# Substitutions in a minibinder against a bacterial MOSC domain-containing protein

The target is a bacterial MOSC domain-containing protein: MKSIHELRSTFPRPGRLEWIGLRPARRAPVISVQEAEAHPLVGLIGDHGKVAPGRLKALTGKAGEAETSAPQPAVPGGPGRRQVTLIQAEHLPVIAALAGLSEAGPELLRRNLVVRGLSLLALKEARFQIGEIVLEGTGECHPCSRMEETLGLGGYNAVRGHGGLTARVIQGGTIRVGDEVRPL

The starting binder is: MSTYEKVLKLLREQYEKSDPETKILIAVAIKAVEKAKEKTGGKKLTSEESYDEASEIGYLLAQLKGASNQKIAKVIGVLQLRFAEVALNQ

A model of the two together, with the target as the first chain:
């Protein structure tokens, strides 16, 4: 017989990373990519607004030296809690149906990662691996005030409860579309 | 040197190491930084101003047709990191 702790940590199989989106600027459309790099200080490289000034000291120790292949340093204190946003692939048709649309793509929701096959909210305050990176779930990704502009009347509530997970990067590296998503 | 001049130096170094499609994108980024330098008189930027500048140029790169999204994202990432690095060391 499994305890509640064991039940909460048991998943039927690994998930799969189906899509990666980056937001190059506040107003720019989301662009989809086949791979991305994550860094504990910034989140996803190429994603809008993720480089914290107070954390840059470790990245730029000997900055400006053209010939260094400087490694990514370890930095104590950690990053912000909303470096990466994830949404379940299974929730996109639900959101579309609730909004009265034939489809709702992750780019309209401005999410970074689409994951199929795992309950993402079960990964709150838990660590999971995608490809080379380790993430930690930090909370529910709530709809923003612009959801009605994006999805029409009632779009905010169409997303509420299905908006996915926010996460921070614990271990950097590369992820690719098709990578397995494994709870740790 | 101004923030822009330091970033331009780093982008030109990256240009030399890059494949042909990426070189084209870096050249566009270099032109955008040169134009921004002209517009602002080449001042030293704060960290916030550097973030905004990288974001503005990233917006322009994201509008380019004919280039793969993957390479556009790489060049945007390089731009973001170079502005951030230079701003931190001022």
């Amino acid at each position: 017989m499994k305890s509640i702790h064991e039940l909460r940590s048991t998943f039927p199989r690994p998930g799969r990373l189906e899509w990666i989106g980056l937001r190059p600027a506040r107003r720019a459309p989301v662009i989809s990519v086949q791979e991305a790099e994550a860094h504990p200080l910034v989140g996803l490289i190429g994603d809008h607004g993720k480089v914290a000034p107070g954390r840059l000291k470790a990245l730029t120790g000997k900055a400006g030296e053209a010939e260094t292949s400087a490694p990514q340093p370890a930095v104590p204190g950690g990053p912000g809690r909303r470096q990466v946003t994830l949404i379940q692939a299974e929730h996109l048709p639900v959101i579309a149906a609730l909004a009265g649309l034939s489809e709702a793509g992750p780019e309209l929701l401005r999410r970074n990662l689409v994951v199929r096959g795992l309950s993402l909210l079960a990964l709150k305050e838990a660590r999971f691996q995608i490809g080379e990176i380790v993430l930690e779930g930090t909370g529910e990704c709530h709809p923003c005030s612009r959801m009605e502009e994006t999805l029409g009347l009632g779009g905010y509530n169409a997303v509420r409860g299905h908006g996915g997970l926010t996460a921070r990067v614990i271990q950097g590296g590369t992820i690719r579309v098709g990578d397995e998503v494994r709870p740790l | 040197m101004s923030t822009y001049e330091k970033v331009l130096k780093l982008l030109r170094e990256q240009y030399e190491k890059s494949d042909p499609e990426t070189k084209i994108l870096i050249a566009v980024a270099i032109k955008a930084v040169e134009k921004a330098k002209e517009k602002t008189g080449g001042k030293k930027l704060t960290s916030e101003e550097s973030y905004d500048e990288a974001s503005e140029i990233g917006y322009l790169l994201a509008q380019l047709k004919g280039a793969s999204n993957q390479k556009i994202a790489k060049v945007i990432g390089v731009l973001q990191l170079r502005f951030a690095e230079v701003a931190l060391n001022q």

All structures and binding outcomes here are computed predictions, not measurements.

## Q70→R/G77→A/Q80→H/L88→A

Does this mutant bind more tightly than the starting design? No; predicted binding is far weaker. Originally, binder Q70 hydrogen-bonds to the target backbone at Q34 and E35, binder Q80 does so at target G46, and binder L88 rests on target L56 and K57. The mutant has no reliable pose, so the damage cannot be located.

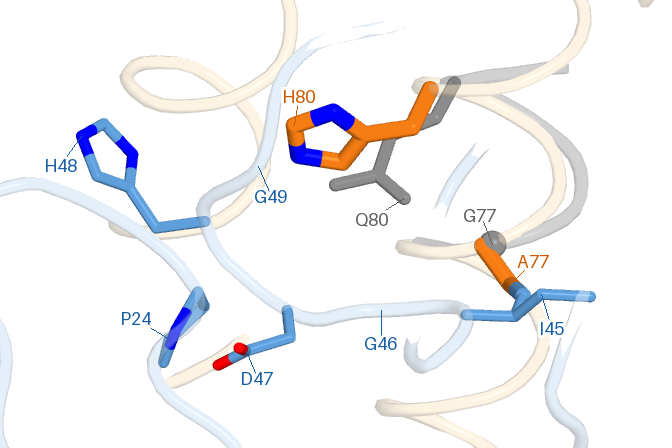
Q80→H/G77→A near target I45, G46 and D47, with old side chains gray, new ones orange and target residues blue. The close-ups each come from a single predicted structure, whose polar contacts are dashed; the text follows the consensus of the predictions, so the two can differ.

## E13→Q/Q63→M/N69→R/L88→I

Is this set a help, a hindrance, or neither? A predicted hindrance. Binder M63 gains contact with target P29, but R69 loses asparagine's hydrogen bond to the target's S32 backbone, and I88 keeps target L56 without reaching K57. The losses may outweigh the added packing.

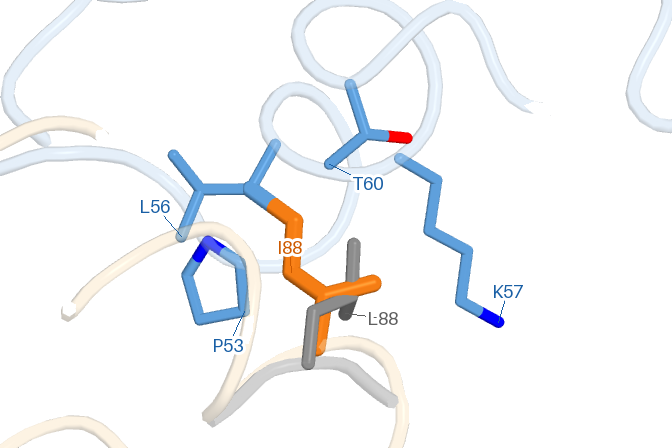
L88→I beside target L56 and K57.

## L10→I/N69→R

Would dropping this mutant mean missing a better binder? No, predicted binding declines. Binder position 10 makes no lasting target contact, while R69 again keeps target I31 but loses the S32 bond. Arginine is probably too long to reproduce asparagine's geometry.

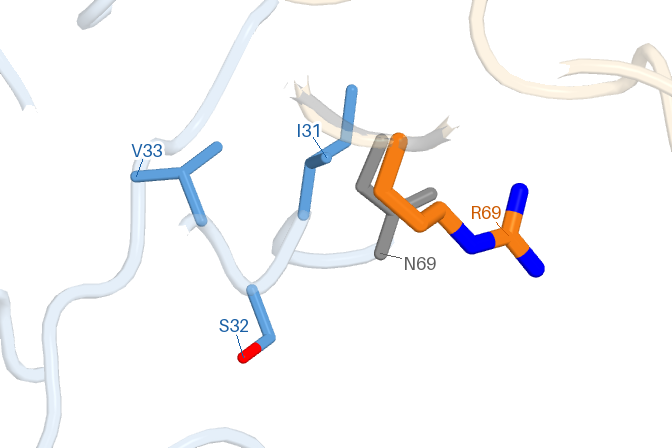
N69→R beside target I31, S32 and V33.

## E13→R/Q80→R/E85→R/N89→Q

Does this mutant bind more tightly than the running best? No; modelled binding is weaker. Binder position 80 trades its backbone hydrogen bond at target G46 for bonds at D47 and G49, while binder Y51 loses its own bond to G49, suggesting competition. Binder R85 only grazes target T60, where glutamate packed.

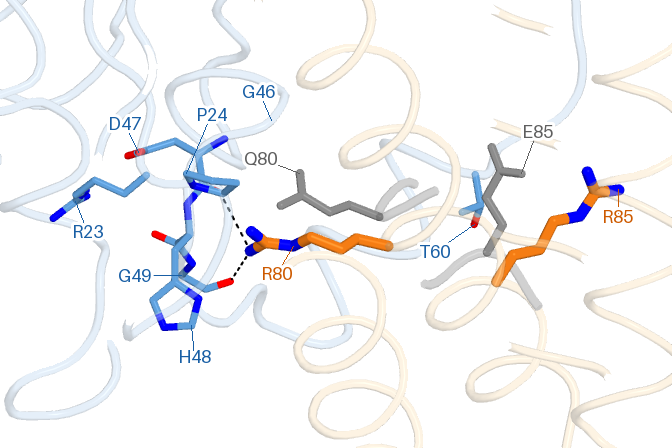
Q80→R/E85→R with target G46, D47, G49 and T60.

## Y51→H/Q70→D/I72→M/L88→D

Do these substitutions help or hinder? Neither, really: predicted binding is about the same. In a shifted pose, binder H51 keeps the bond to target G49 but not H48, and binder D70 keeps target Q34 but not E35. New contacts, including binder M72 with target P24 and binder D52 with target H48, may compensate. The starting design remains the running best.

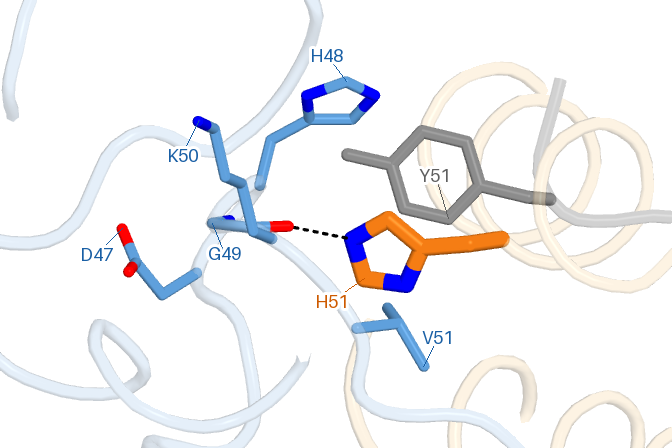
Y51→H near target H48, G49 and V51.

## A62→N/L88→F

Would discarding this pair cost us a better binder? No, computed binding declines. Binder N62 still meets target P24, and F88 extends beyond target L56 and K57 to P53 and G54. These broader contacts do not explain the decline.

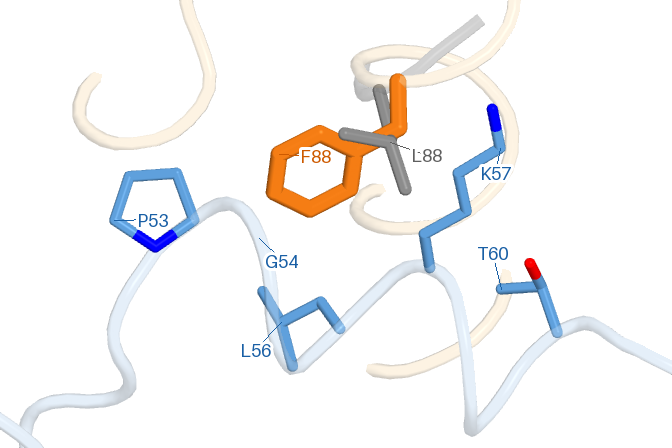
L88→F beside target P53, G54, L56 and K57.

## K17→R/A73→E

Does this mutant hold the target more tightly? No; predicted binding is much weaker, and no dependable pose emerges. Binder A73 lies close to target L22, I31 and V33, a nonpolar patch where a larger, charged glutamate would plausibly fit poorly, although the substitution is not tested alone.

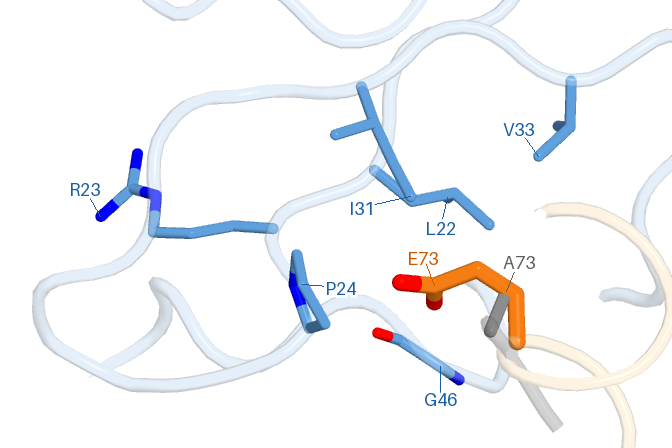
A73→E near target L22, I31, V33 and G46.

## S47→E/A62→I/N69→F/E85→Q

What is the verdict here: help, hindrance, or neither? A large predicted hindrance. Phenylalanine's side chain cannot replace binder N69's hydrogen bond to target S32, and binder I62 might crowd target P24. Without a trustworthy pose, both ideas remain conjecture.

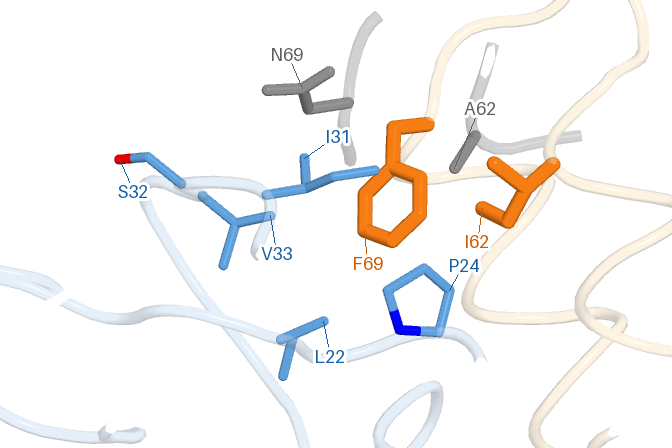
N69→F/A62→I near target P24, I31 and S32.

## Y59→A/A62→S

Would dropping this pair mean missing a better binder? Yes, keep it; it is predicted to bind better and becomes the running best. Binder A59 gives up most of tyrosine's packing against target A25, R27 and A28, while binder S62 stays on target P24. Binder S55 gains a hydrogen bond to target H48, perhaps because removing the ring lets helix 3 settle.

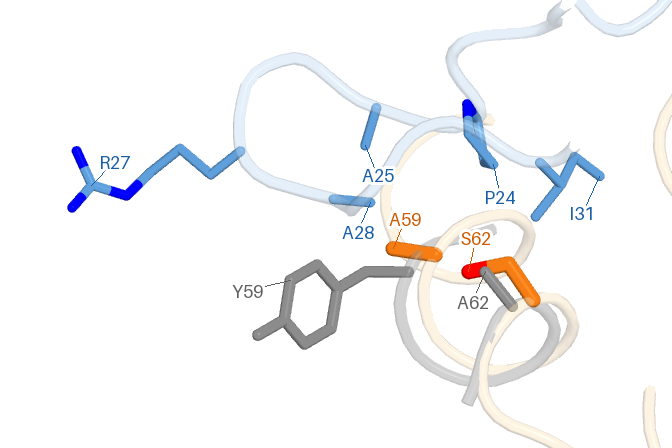
Y59→A/A62→S beside target P24, A25, R27 and A28.

## Q70→R/A84→Y

Does this mutant bind more tightly than the new running best? No; computed binding is far weaker, with no reliable pose. Binder R70 may disrupt glutamine's backbone bonds to target Q34 and E35, or Y84 may be too bulky where alanine met target L56.

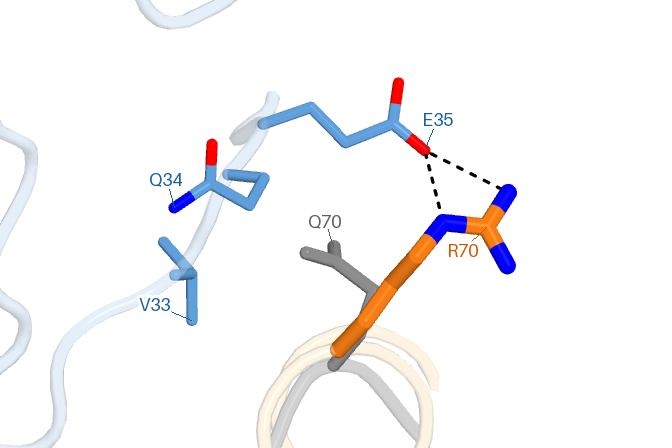
Q70→R beside target V33, Q34 and E35.

## Y51→A/N69→R/I72→A/A73→T

Is this combination a help, a hindrance, or neither? A severe hindrance, as modelled. The binder shifts, its A51 loses tyrosine's bonds to target H48 and G49, and its positions 69 and 70 lose their backbone bonds to target S32, Q34 and E35. Loosening both helices together probably explains the drop.

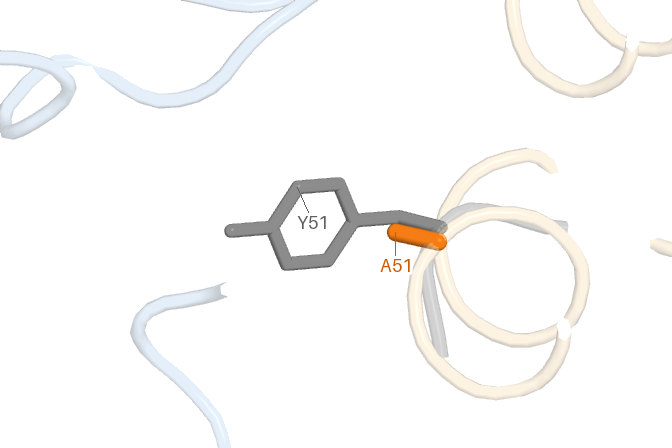
Y51→A, with the old binder laid onto the new pose and no target residue near enough to draw.

## I72→F/E85→R

Would leaving this mutant out sacrifice a better binder? No, predicted binding falls sharply. In the running best, binder I72 brushes target I31 and binder E85 leans on target T60. An aromatic ring or a reversed charge could disturb that fit, but the pose is too uncertain to say.

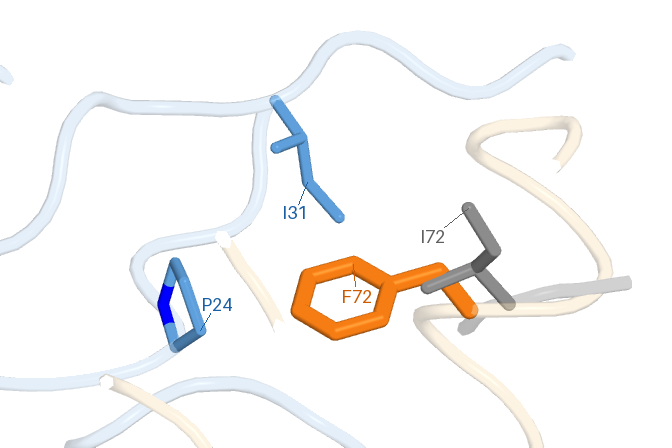
I72→F near target P24 and I31.

## N69→S/Q70→T

Does this pair tighten binding? No; binding is expected to be far weaker. The pose moves, and binder S69 and T70 lose the backbone bonds to target S32, Q34 and E35. Polarity alone seems insufficient: these shorter side chains apparently cannot together match the amides' reach.

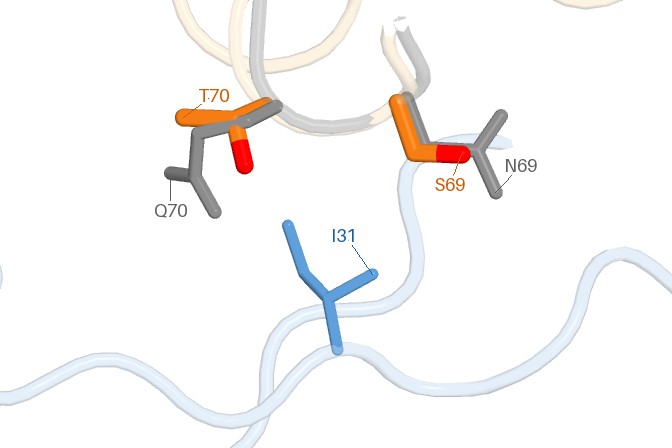
Q70→T/N69→S near target I31, with the old binder laid onto the new pose.

## L81→I/L88→V

Do these substitutions help or hinder? Neither, really; predicted binding is essentially unchanged, and they are not carried forward. Binder I81 packs against target L59, which leucine only skimmed, while binder V88 keeps target K57 but loses L56. These modest hydrophobic trades may cancel.

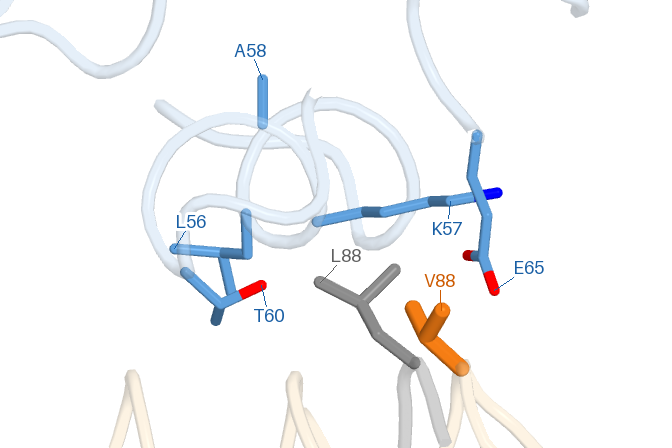
L88→V beside target L56, K57 and T60.

## K9→E/S47→V/K65→R/A84→L

Would dropping this set mean missing a better binder? Yes; predicted binding improves, making it the running best. Binder V47 reaches target V51 and L56, where serine had no stable contact, and binder position 84 moves from target L56 to L41. Added hydrophobic packing is the likely benefit, since binder positions 9 and 65 stay off the interface, but no substitution is isolated.

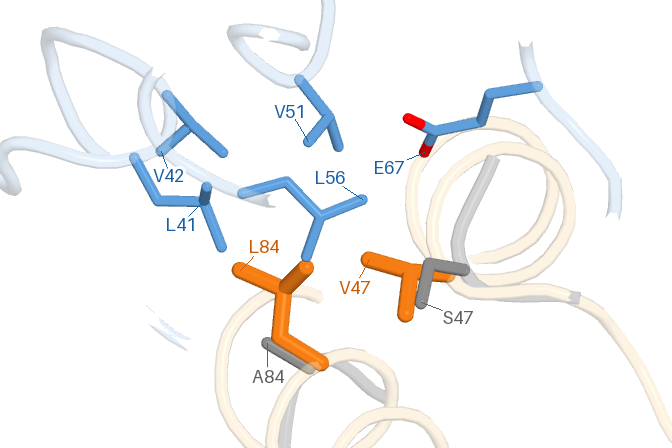
A84→L/S47→V near target L41, V51 and L56, with the old binder laid onto the new pose.

## Y51→M/L64→N

Does this mutant bind more tightly than the running best? Yes, it is predicted to, and it takes over. Binder M51 keeps target V51 but gives up tyrosine's contacts with V42, D47 and G49; binder position 64 makes no lasting target contact. Binder S55 gains a bond to the target's P24 backbone, so flexible methionine may let helix 3 sit better, though N64 could contribute indirectly.

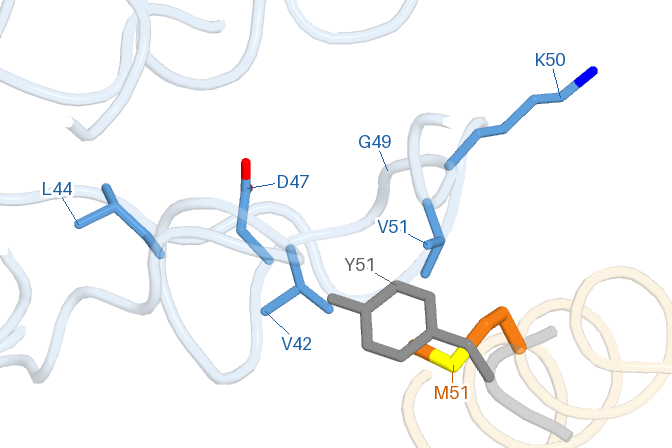
Y51→M near target V42, D47, G49 and V51.

## N69→T/I76→D

Is this pair a help, a hindrance, or neither? A large predicted hindrance. Binder T69 preserves the contacts with target I31 and S32, but D76 abandons isoleucine's packing on target P24 and G46 to bond with H48. The pose shifts and binder S55 loses its P24 bond, making the charge at position 76 the likelier cause.

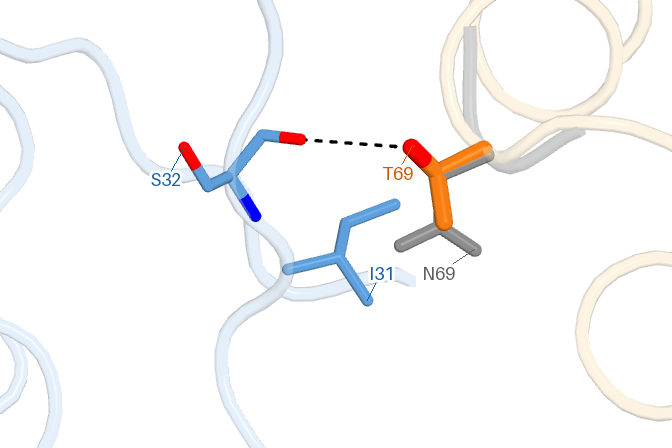
N69→T beside target I31 and S32, with the old binder laid onto the new pose.

## K9→E/S47→V/Y51→M/Y59→A/A62→S/L64→N/K65→R/A84→L

The overall best, predicted to bind far better than the start, is: MSTYEKVLELLREQYEKSDPETKILIAVAIKAVEKAKEKTGGKKLTVEESMDEASEIGALLSQNRGASNQKIAKVIGVLQLRFLEVALNQ

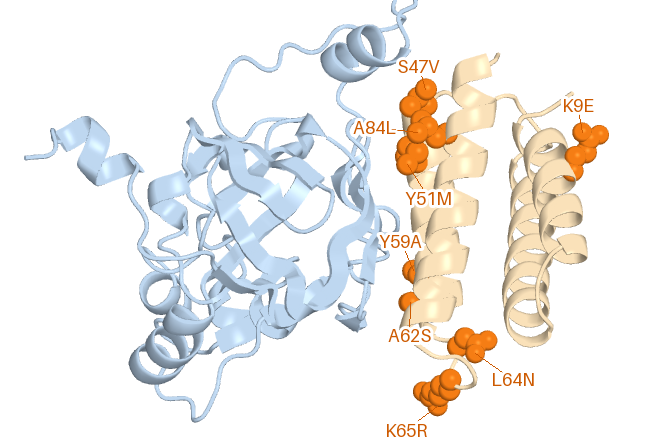
The final complex, with the target pale blue, the binder pale orange and side chains that differ from the start as orange spheres.

On binder helix 4, the predictions favor side chains that hydrogen-bond to the target backbone: N69 to target S32, Q70 to target Q34 and E35, and Q80 to target G46 and D47. Aliphatic residues supply the packing, with binder I76 on target P24 and G46, L81 on target I45, and L84 on target L41.

On helix 3, they favor nonpolar V47 and M51 against target V51, and small residues at 59 and 62. Binder S55 bonds to target P24 and H48, and binder E48 forms a salt bridge with target K50.

They disfavor mutants with arginine at binder positions 69, 70, 80 or 85, acidic residues at 73 or 76, or both 69 and 70 shortened. Because every mutant combines substitutions, each of these preferences remains an inference.